# Editing a minibinder against a recombinase domain

An isoleucine on a helix, with arginines close by, marks the binding site on our target, a resolvase/invertase-type recombinase catalytic domain-containing protein from Planctomycetia. Every structure and binding outcome here is computed rather than measured.

Target sequence: MSLTPQVLLSINLPSCRTLRNDASPARNEIKDRLLRELENNDFAACWIVHDQRLENTAEIAQLSDASQEVSVYLNVTTSPNQRAALSTQLTNLTERSRKLGVRVTTLSTNQKIDEGNLNLLVRNRMSMVNQYCGIQKTLRSIKSLEPSSLRFGIWEVPAPLQWTKQISNPVGELILKSAMRFQSKRPFQHIQIDIQSILNNKTSVNKIARLLRSLNRMREQGKIEVTPIRSAAIVLRQLQFKQSNHIPAA

Starting binder: SVVISRPGQRLDVGRLRARIEPADEDDDDEDGDRVLFIENRRGEILFMQVLDKATEVEVEADDGRLRARIILVNPRSGRRLTVTLEFSEDDD

The predicted pose of the binder on its target:
């Protein structure tokens, strides 16, 4: 029994506090539009909330009520001070999310988490890590497109298929559709939607809606599954078990 | 055979242990979120997964292995995905 290729969706949700020129109404309109499109396609995305304090409680409730996954972007400190800072960040996040009635199990960050600090993720019930490491981009770009097991059953989400400037034109859209077609040969692909790019007119919500409908069409044809990131560790473990980690070189 | 599915239950097979715990220590809601742990004999966690309240789980001993059957449920559509995991002593 082979595993159907999996598509993981995430959405970068910029904080209203960091938006220029009072772009909050446009941001909220895009958020509401994306929620409608996700509902129409029966998708759950992982929303990466760029506010460690989770201060917009109505918004967090809106996402949770729509059965969306909530993740939080943490600006993680580099070594050697990572452990103490990360322990505090995770404790505060866990306490705040608990008060809001939402559970965060996917940590989103811009820094690699040192192996010795992964036990802090277990203590805070984090099973998935969505991280970008700019230094690793050039040397690990191909490997970063594959999921990576860390420790304790914690998995690193593969690096996302990024919307490029080319998506704003037909050539870019063709490239994206081609990448999605090759996805059927790869067990996992991460697609990230960046609301800031829509606010900056680098792409449009209509193009995103077409992407989501194309993904749903592929799912209906049995070519892919669209899986919440919070559930990906379960699917990844099943794949790892069936594909022995010690395949002999013959 | 012994099957576990609820918080507070555990199952040992060989040197492996499966245990299901409440996701929040202070929560008395037995129908709430849970955490599945798979540990080795050293107490090292080999697998940790939060299971939301809609997720169904059964863990049993099968042919000397821990077998976890997990049913993921889309709360809006009711769409279900069954995933079966197996853990053996050779998985460390």
């Amino acid at each position: 029994m082979s595993l159907t290729p999996q598509v993981l969706l995430s959405i970068n949700l910029p904080s209203c506090r960091t938006l220029r020129n009072d772009a909050s109404p446009a941001r909220n309109e895009i958020k509401d539009r994306l929620l409608r499109e996700l509902e129409n396609n029966d998708f759950a995305a992982c929303w990466i909330v760029h506010d460690q304090r989770l201060e917009n409680t109505a918004e967090i409730a809106q996402l949770s009520d729509a059965s969306q996954e909530v993740s939080v972007y943490l600006n993680v400190t580099t070594s050697p001070n990572q452990r103490a800072a990360l322990s505090t960040q995770l404790t505060n996040l866990t306490e705040r999310s608990r008060k809001l009635g939402v559970r965060v199990t996917t940590l989103s960050t811009n820094q690699k988490i040192d192996e010795g600090n992964l036990n802090l993720l277990v203590r805070n019930r984090m099973s998935m890590v969505n991280q970008y490491c700019g230094i690793q981009k050039t040397l690990r770009s191909i490997k970063s497109l594959e999921p990576s097991s860390l420790r304790f059953g914690i998995w690193e989400v593969p690096a996302p298929l990024q919307w490029t400037k080319q998506i704003s034109n037909p050539v870019g859209e063709l490239i994206l559709k081609s990448a999605m077609r090759f996805q059927s040969k790869r067990p996992f692909q991460h697609i990230q939607i960046d609301i800031q790019s829509i606010l900056n007119n680098k792409t449009s919500v209509n193009k995103i809606a077409r992407l989501l409908r194309s993904l749903n069409r592929m799912r209906e044809q049995g070519k892919i599954e669209v899986t919440p990131i919070r559930s990906a560790a379960i699917v990844l473990r099943q794949l790892q078990f069936k594909q022995s980690n010690h395949i002999p070189a013959a | 055979s012994v099957v576990i599915s609820r918080p507070g239950q555990r199952l040992d097979v060989g040197r492996l242990r499966a245990r299901i715990e409440p996701a929040d220590e202070d929560d008395d809601d037995e129908d709430g979120d849970r955490v599945l742990f798979i540990e080795n004999r050293r107490g090292e966690i080999l697998f940790m997964q939060v299971l939301d309240k809609a997720t169904e789980v059964e863990v049993e001993a099968d042919d000397g292995r821990l077998r976890a059957r997990i049913i993921l449920v889309n709360p809006r559509s009711g769409r279900r995905l069954t995933v079966t995991l197996e853990f053996s002593e050779d998985d460390d």

Each round edits the best binder so far, called the parent sequence.

## Round 1: R to Q at position 79, V to M at position 83

Binder R79 pairs with target E225 but lies near like-charged R219, while binder V83 rests against target I234 and Q238. Is this variant likely to gain or lose affinity?

Result: It is predicted to lose affinity. Q79 has no steady partner, M83 meets target I234 and R237, and the pose shifts. Either edit could be responsible.

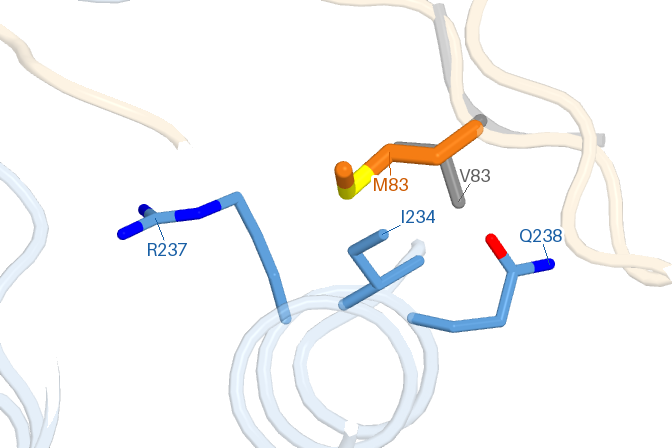
V to M at position 83 near target I234, R237 and Q238, with the old binder overlaid on the new pose (old side chain gray, new orange, target blue). The close-ups each come from a single predicted structure, whose polar contacts are dashed; the text goes by what most predictions agree on, which may be fewer bonds.

## Round 2: G to R at position 43

Binder G43 sits in a loop with no steady target contact. Does arginine there do anything to binding?

Result: Yes, it strengthens predicted binding and joins the parent sequence. R43 finds no steady partner either, so any benefit appears indirect. Elsewhere, binder V35 and V50 now meet target R125.

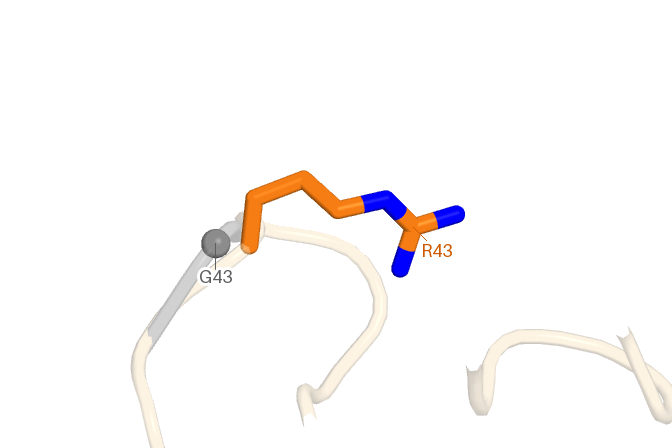
G to R at position 43, with no target residue close enough to draw.

## Round 3: S to D at position 77

Binder S77, in a loop, hydrogen-bonds to target D42. Could aspartate boost affinity?

Result: No, predicted binding falls sharply. D77 makes no steady contact, and repulsion between its negative charge and target D42 is a plausible cause.

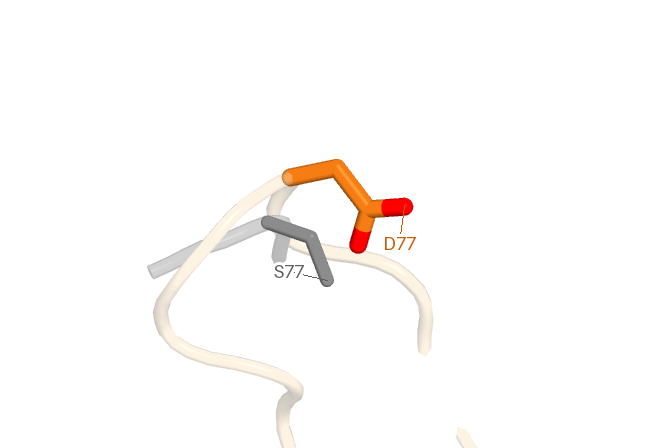
S to D at position 77, with the old binder overlaid on the new pose and no target residue close enough to draw.

## Round 4: Q to N at position 49

Binder Q49, on strand 4, touches target I234 and hydrogen-bonds to target S127 and the R230 backbone. If it were shortened to asparagine, would binding suffer?

Result: No, predicted binding improves, and the edit is kept. N49 retains only the I234 contact, while binder L72 reaches target I234 and binder N74 bonds to the target V226 backbone. The shorter amide may let the sheet settle better. Binder S77 also loses its bond to target D42, suggesting that round 3 involves more than a missing bond.

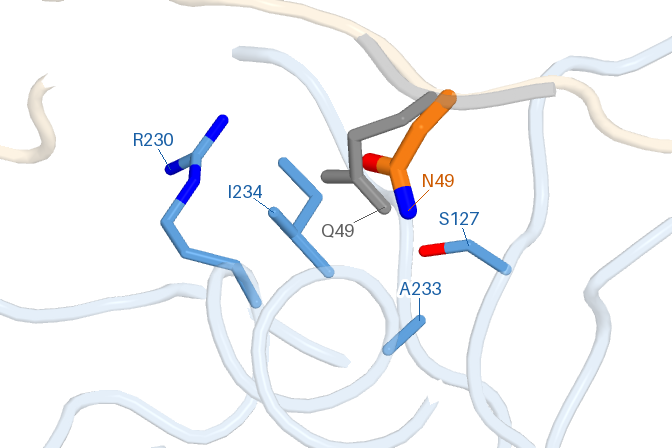
Q to N at position 49 near target S127, R230 and I234.

## Round 5: M to F at position 48, L to Q at position 81

Binder M48, on strand 4, lies against target V122 and R125 and shares a backbone hydrogen bond with target F152. Binder L81, on strand 7, grazes target L3, Q6 and V235. Should we expect affinity to rise or fall?

Result: It is predicted to rise, and both edits carry forward. F48 keeps those contacts and adds target S127, F152 and I154 to its packing, while Q81 stays peripheral. The ring plausibly fills this largely hydrophobic patch, though neither edit is tested alone.

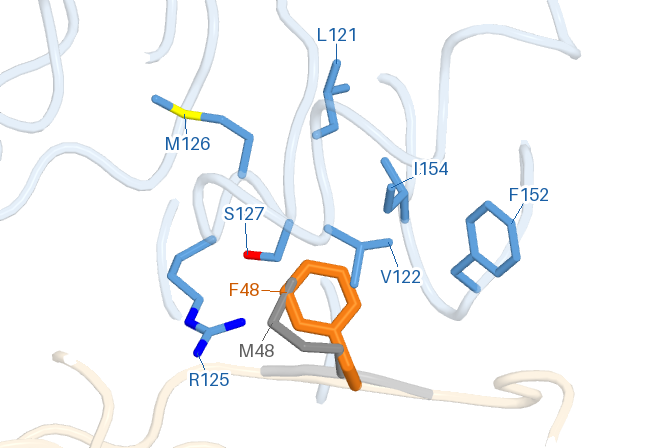
M to F at position 48 among target V122, R125, S127, F152 and I154.

## Round 6: D to W at position 24

Binder D24, in a loop, forms salt bridges with target R98 and R103. Does tryptophan change binding at all?

Result: Not really; the prediction is neutral and the parent sequence stays. W24 lies against both arginines, so ring packing may compensate for the lost charge pairing.

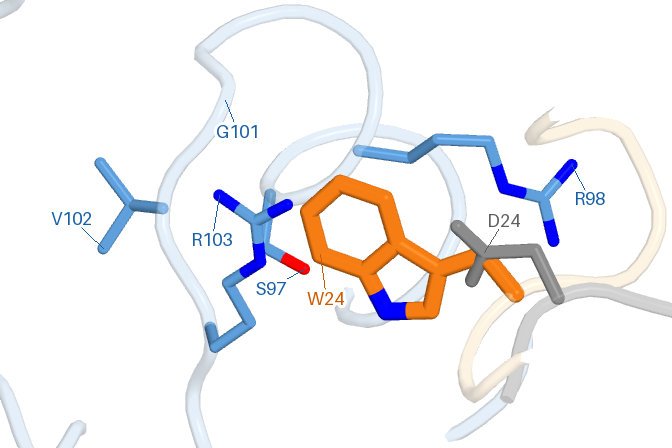
D to W at position 24 beside target R98 and R103.

## Round 7: I to D at position 45, V to A at position 83

Binder I45, in a loop, contacts target F152, and binder V83 contacts target I234 and Q238. Could these edits boost affinity?

Result: No, they reduce predicted binding. Both new side chains only brush those partners. A carboxylate probably suits an aromatic neighbour poorly, but this round cannot separate the edits.

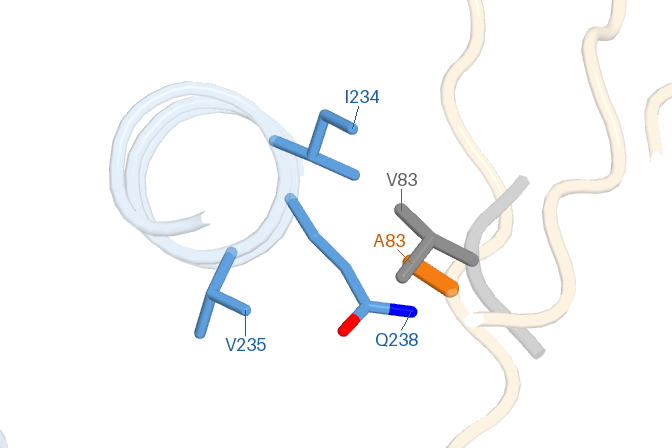
V to A at position 83 near target I234, V235 and Q238.

## Round 8: N to E at position 49, V to A at position 83

Binder N49 and V83 both touch target I234, and V83 also meets target Q238. If both were edited, would binding suffer?

Result: Yes, modelled binding suffers. E49 still touches I234, while A83 hardly reaches it. A longer, charged side chain beside that hydrophobic residue may be costly, though the alanine could contribute.

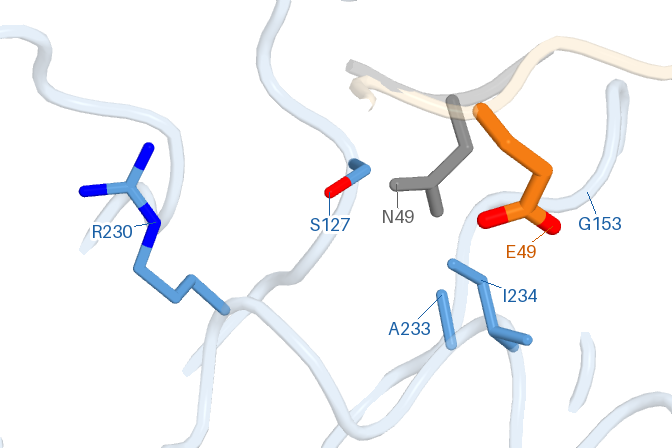
N to E at position 49 near target S127, R230 and I234.

## Round 9: L to M at position 46, V to Q at position 83

Binder L46, on strand 4, skims target F152 and G153, while binder V83 sits against target I234 and Q238. Is a gain or a loss of affinity more likely?

Result: A loss is predicted. M46 remains marginal, Q83 meets target I234 and V235, and binder F48 loses its packing and backbone bond with target F152. Either a disturbed strand 4 or an amide against hydrophobic residues might explain it.

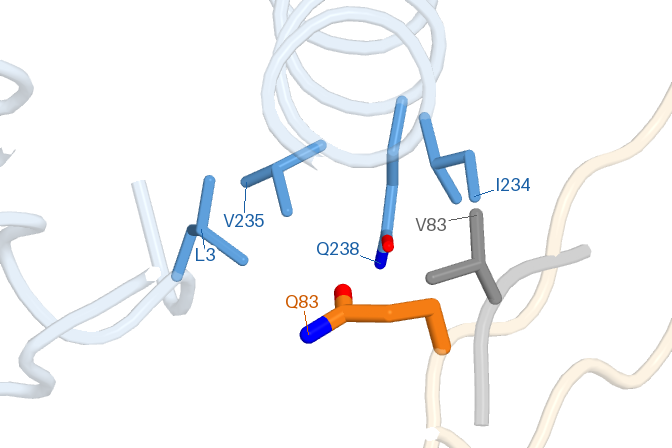
V to Q at position 83 near target I234, V235 and Q238.

## Round 10: V to A at position 83

Binder V83 reaches from strand 7 to target I234 and Q238. Does alanine alone do anything to binding?

Result: Not really; predicted binding holds, and the edit is not kept. A83 scarcely touches either residue, so valine's packing seems dispensable. This points to D45 and E49 as the likely liabilities in rounds 7 and 8.

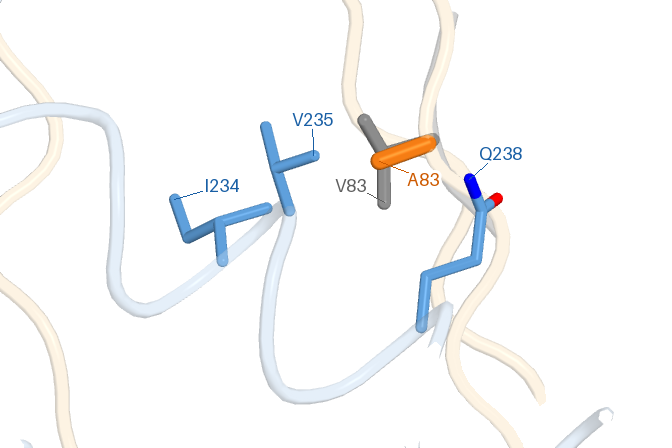
V to A at position 83 beside target I234, V235 and Q238.

## Round 11: A to G at position 23, F to L at position 47

The loop backbone of binder A23 hydrogen-bonds to target R125, and binder F47, on strand 4, rests on target G153 and R237. Could these smaller residues boost affinity?

Result: No, predicted binding drops greatly. G23 bonds to target R103 instead, L47 keeps only R237, and binder F48 parts from target F152. A looser loop, a missing ring or both may unseat strand 4.

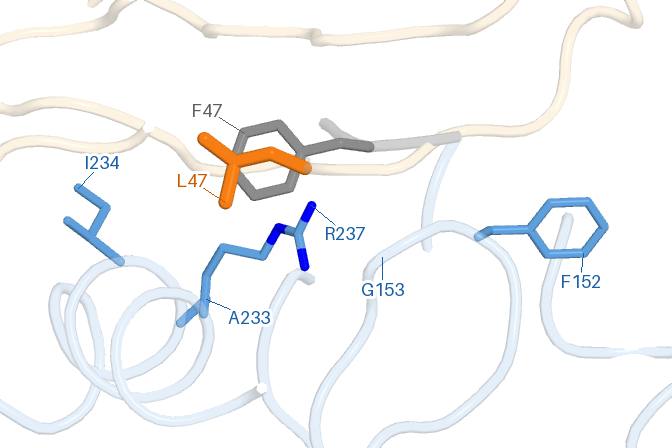
F to L at position 47 near target F152, G153 and R237.

## Round 12: D to Y at position 24

Binder D24 pairs its charge with target R98 and R103. If it became tyrosine, would binding suffer?

Result: No, it is expected to hold steady, and D24 stays. Y24 contacts both arginines and hydrogen-bonds to R103. As with tryptophan, an aromatic ring seems a fair exchange for the salt bridges.

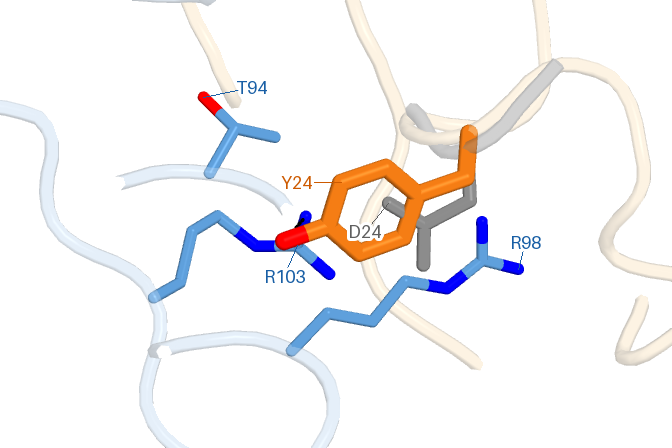
D to Y at position 24 beside target T94, R98 and R103.

## Round 13: F to L at position 48

Binder F48 nestles among target V122, R125, S127, F152 and I154. Is the leucine variant likely to gain or lose affinity?

Result: It is predicted to lose a great deal. L48 keeps only target R125, and the backbone bond to target F152 disappears. Branched leucine probably lacks the reach of methionine or phenylalanine, both of which support that bond.

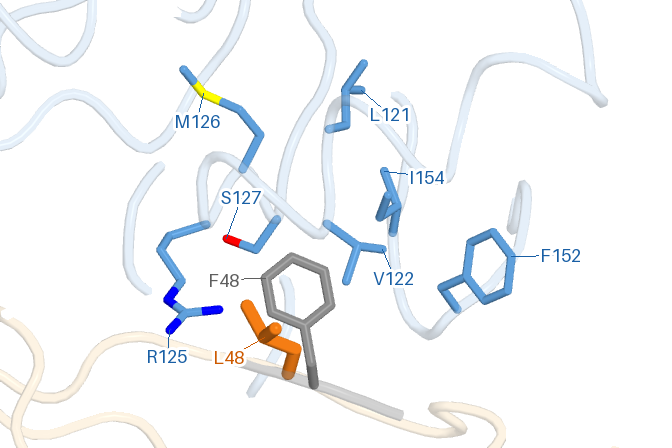
F to L at position 48 among target V122, R125, S127, F152 and I154.

## Round 14: L to W at position 85

Binder L85, on strand 7, lies against target R237 and Q238. Does tryptophan make any difference to binding?

Result: Not really; computed binding is level, and L85 stays. W85 contacts target I234 and R237 and hydrogen-bonds to the I234 backbone, while binder I45 leaves target F152. The gains and losses may cancel.

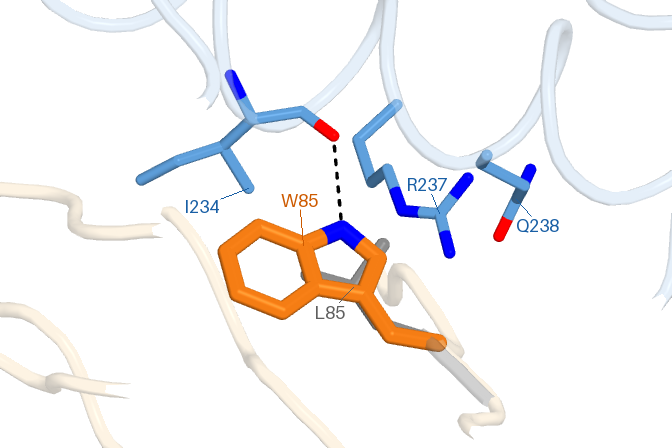
L to W at position 85 near target I234, R237 and Q238.

## Round 15: R to A at position 76, R to Y at position 79

Binder R76 stretches from a loop across target E39, D42, F43, A44 and S67, forming a salt bridge with D42. Binder R79 forms another with target E225. Could replacing both boost affinity?

Result: No, predicted binding stays level, and neither edit is kept. A76 still touches target D42, F43 and A44, and Y79 rests on target E225. The salt bridges may add little, or new backbone bonds elsewhere may compensate.

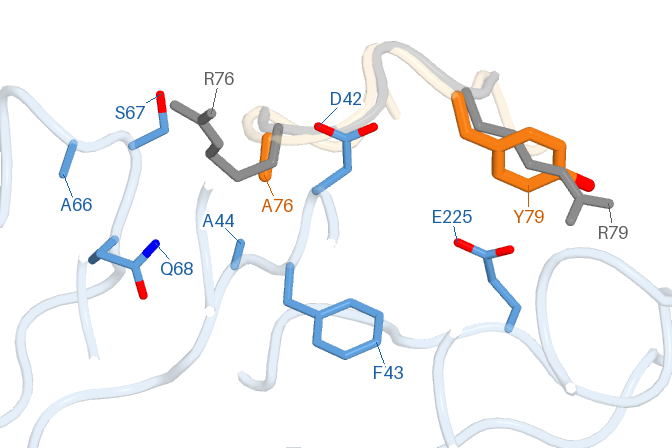
R to A at position 76 and R to Y at position 79, with target D42, F43, A44, S67 and E225.

## Round 16: L to Y at position 46, D to W at position 52

Binder L46 lightly touches target F152 and G153, while binder D52 has no steady partner. If both became aromatic, would binding suffer?

Result: Yes, predicted binding suffers badly. Y46 presses against target F152, W52 makes no lasting contact, and binder A23, D24 and I45 lose interactions. Tyrosine may crowd out I45, but the blame cannot be assigned to one edit.

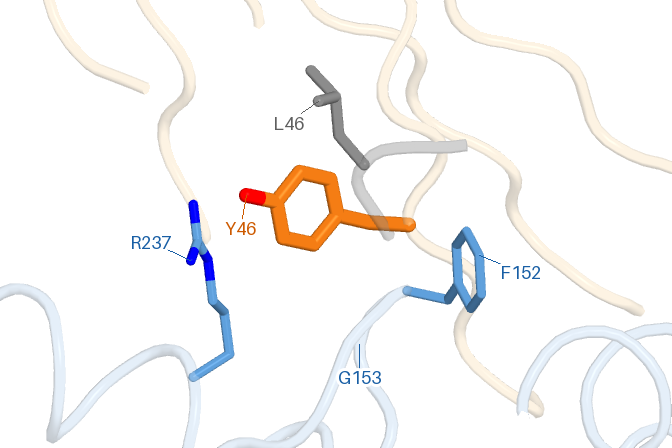
L to Y at position 46 near target F152, G153 and R237.

## Round 17: L to R at position 72

Binder L72, on strand 6, leans on target I234. Is arginine likely to raise or lower affinity?

Result: It lowers predicted affinity. R72 hydrogen-bonds to target S231 but leaves I234, and binder N74 loses its bond to the target V226 backbone. The new polar contact apparently cannot repay those losses.

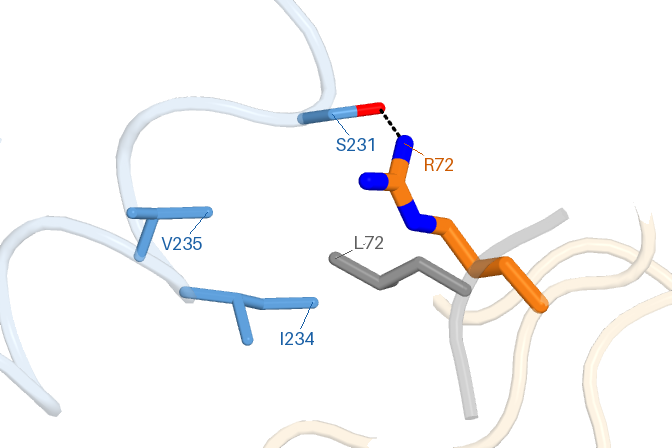
L to R at position 72 near target S231, I234 and V235.

## What this target wants

The best design comes from round 5 and is predicted to bind far better than the start. It carries G to R at position 43, M to F at position 48, Q to N at position 49 and L to Q at position 81.

Final binder: SVVISRPGQRLDVGRLRARIEPADEDDDDEDGDRVLFIENRRREILFFNVLDKATEVEVEADDGRLRARIILVNPRSGRRQTVTLEFSEDDD

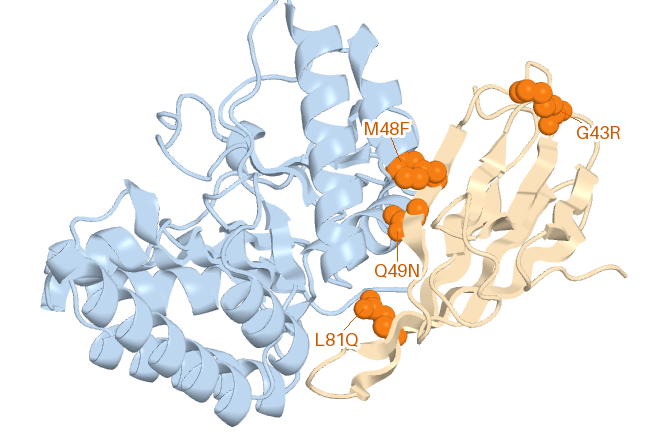
The final complex, with the target pale blue, the binder pale orange and side chains that differ from the start as orange spheres.

The predictions favor an interface built around binder strand 4. Phenylalanine at position 48 fills the patch by target V122, F152 and I154, and a short, neutral amide suits position 49. Hydrophobic side chains appear preferred at position 72, against target I234, and at position 45, against target F152. Binder F47 is probably worth keeping, though it is never edited alone, and arginine at position 43 helps for reasons its contacts do not explain.

Other binder positions are more tolerant. Position 24 accepts aspartate, tryptophan or tyrosine, position 83 alanine, and position 85 tryptophan, while positions 76 and 79 can give up their arginines together.

The predictions argue most strongly against leucine at position 48 and aspartate at position 77, near target D42. They also disfavor arginine at position 72, probably acids at positions 45 and 49, and, less certainly, added bulk at position 46.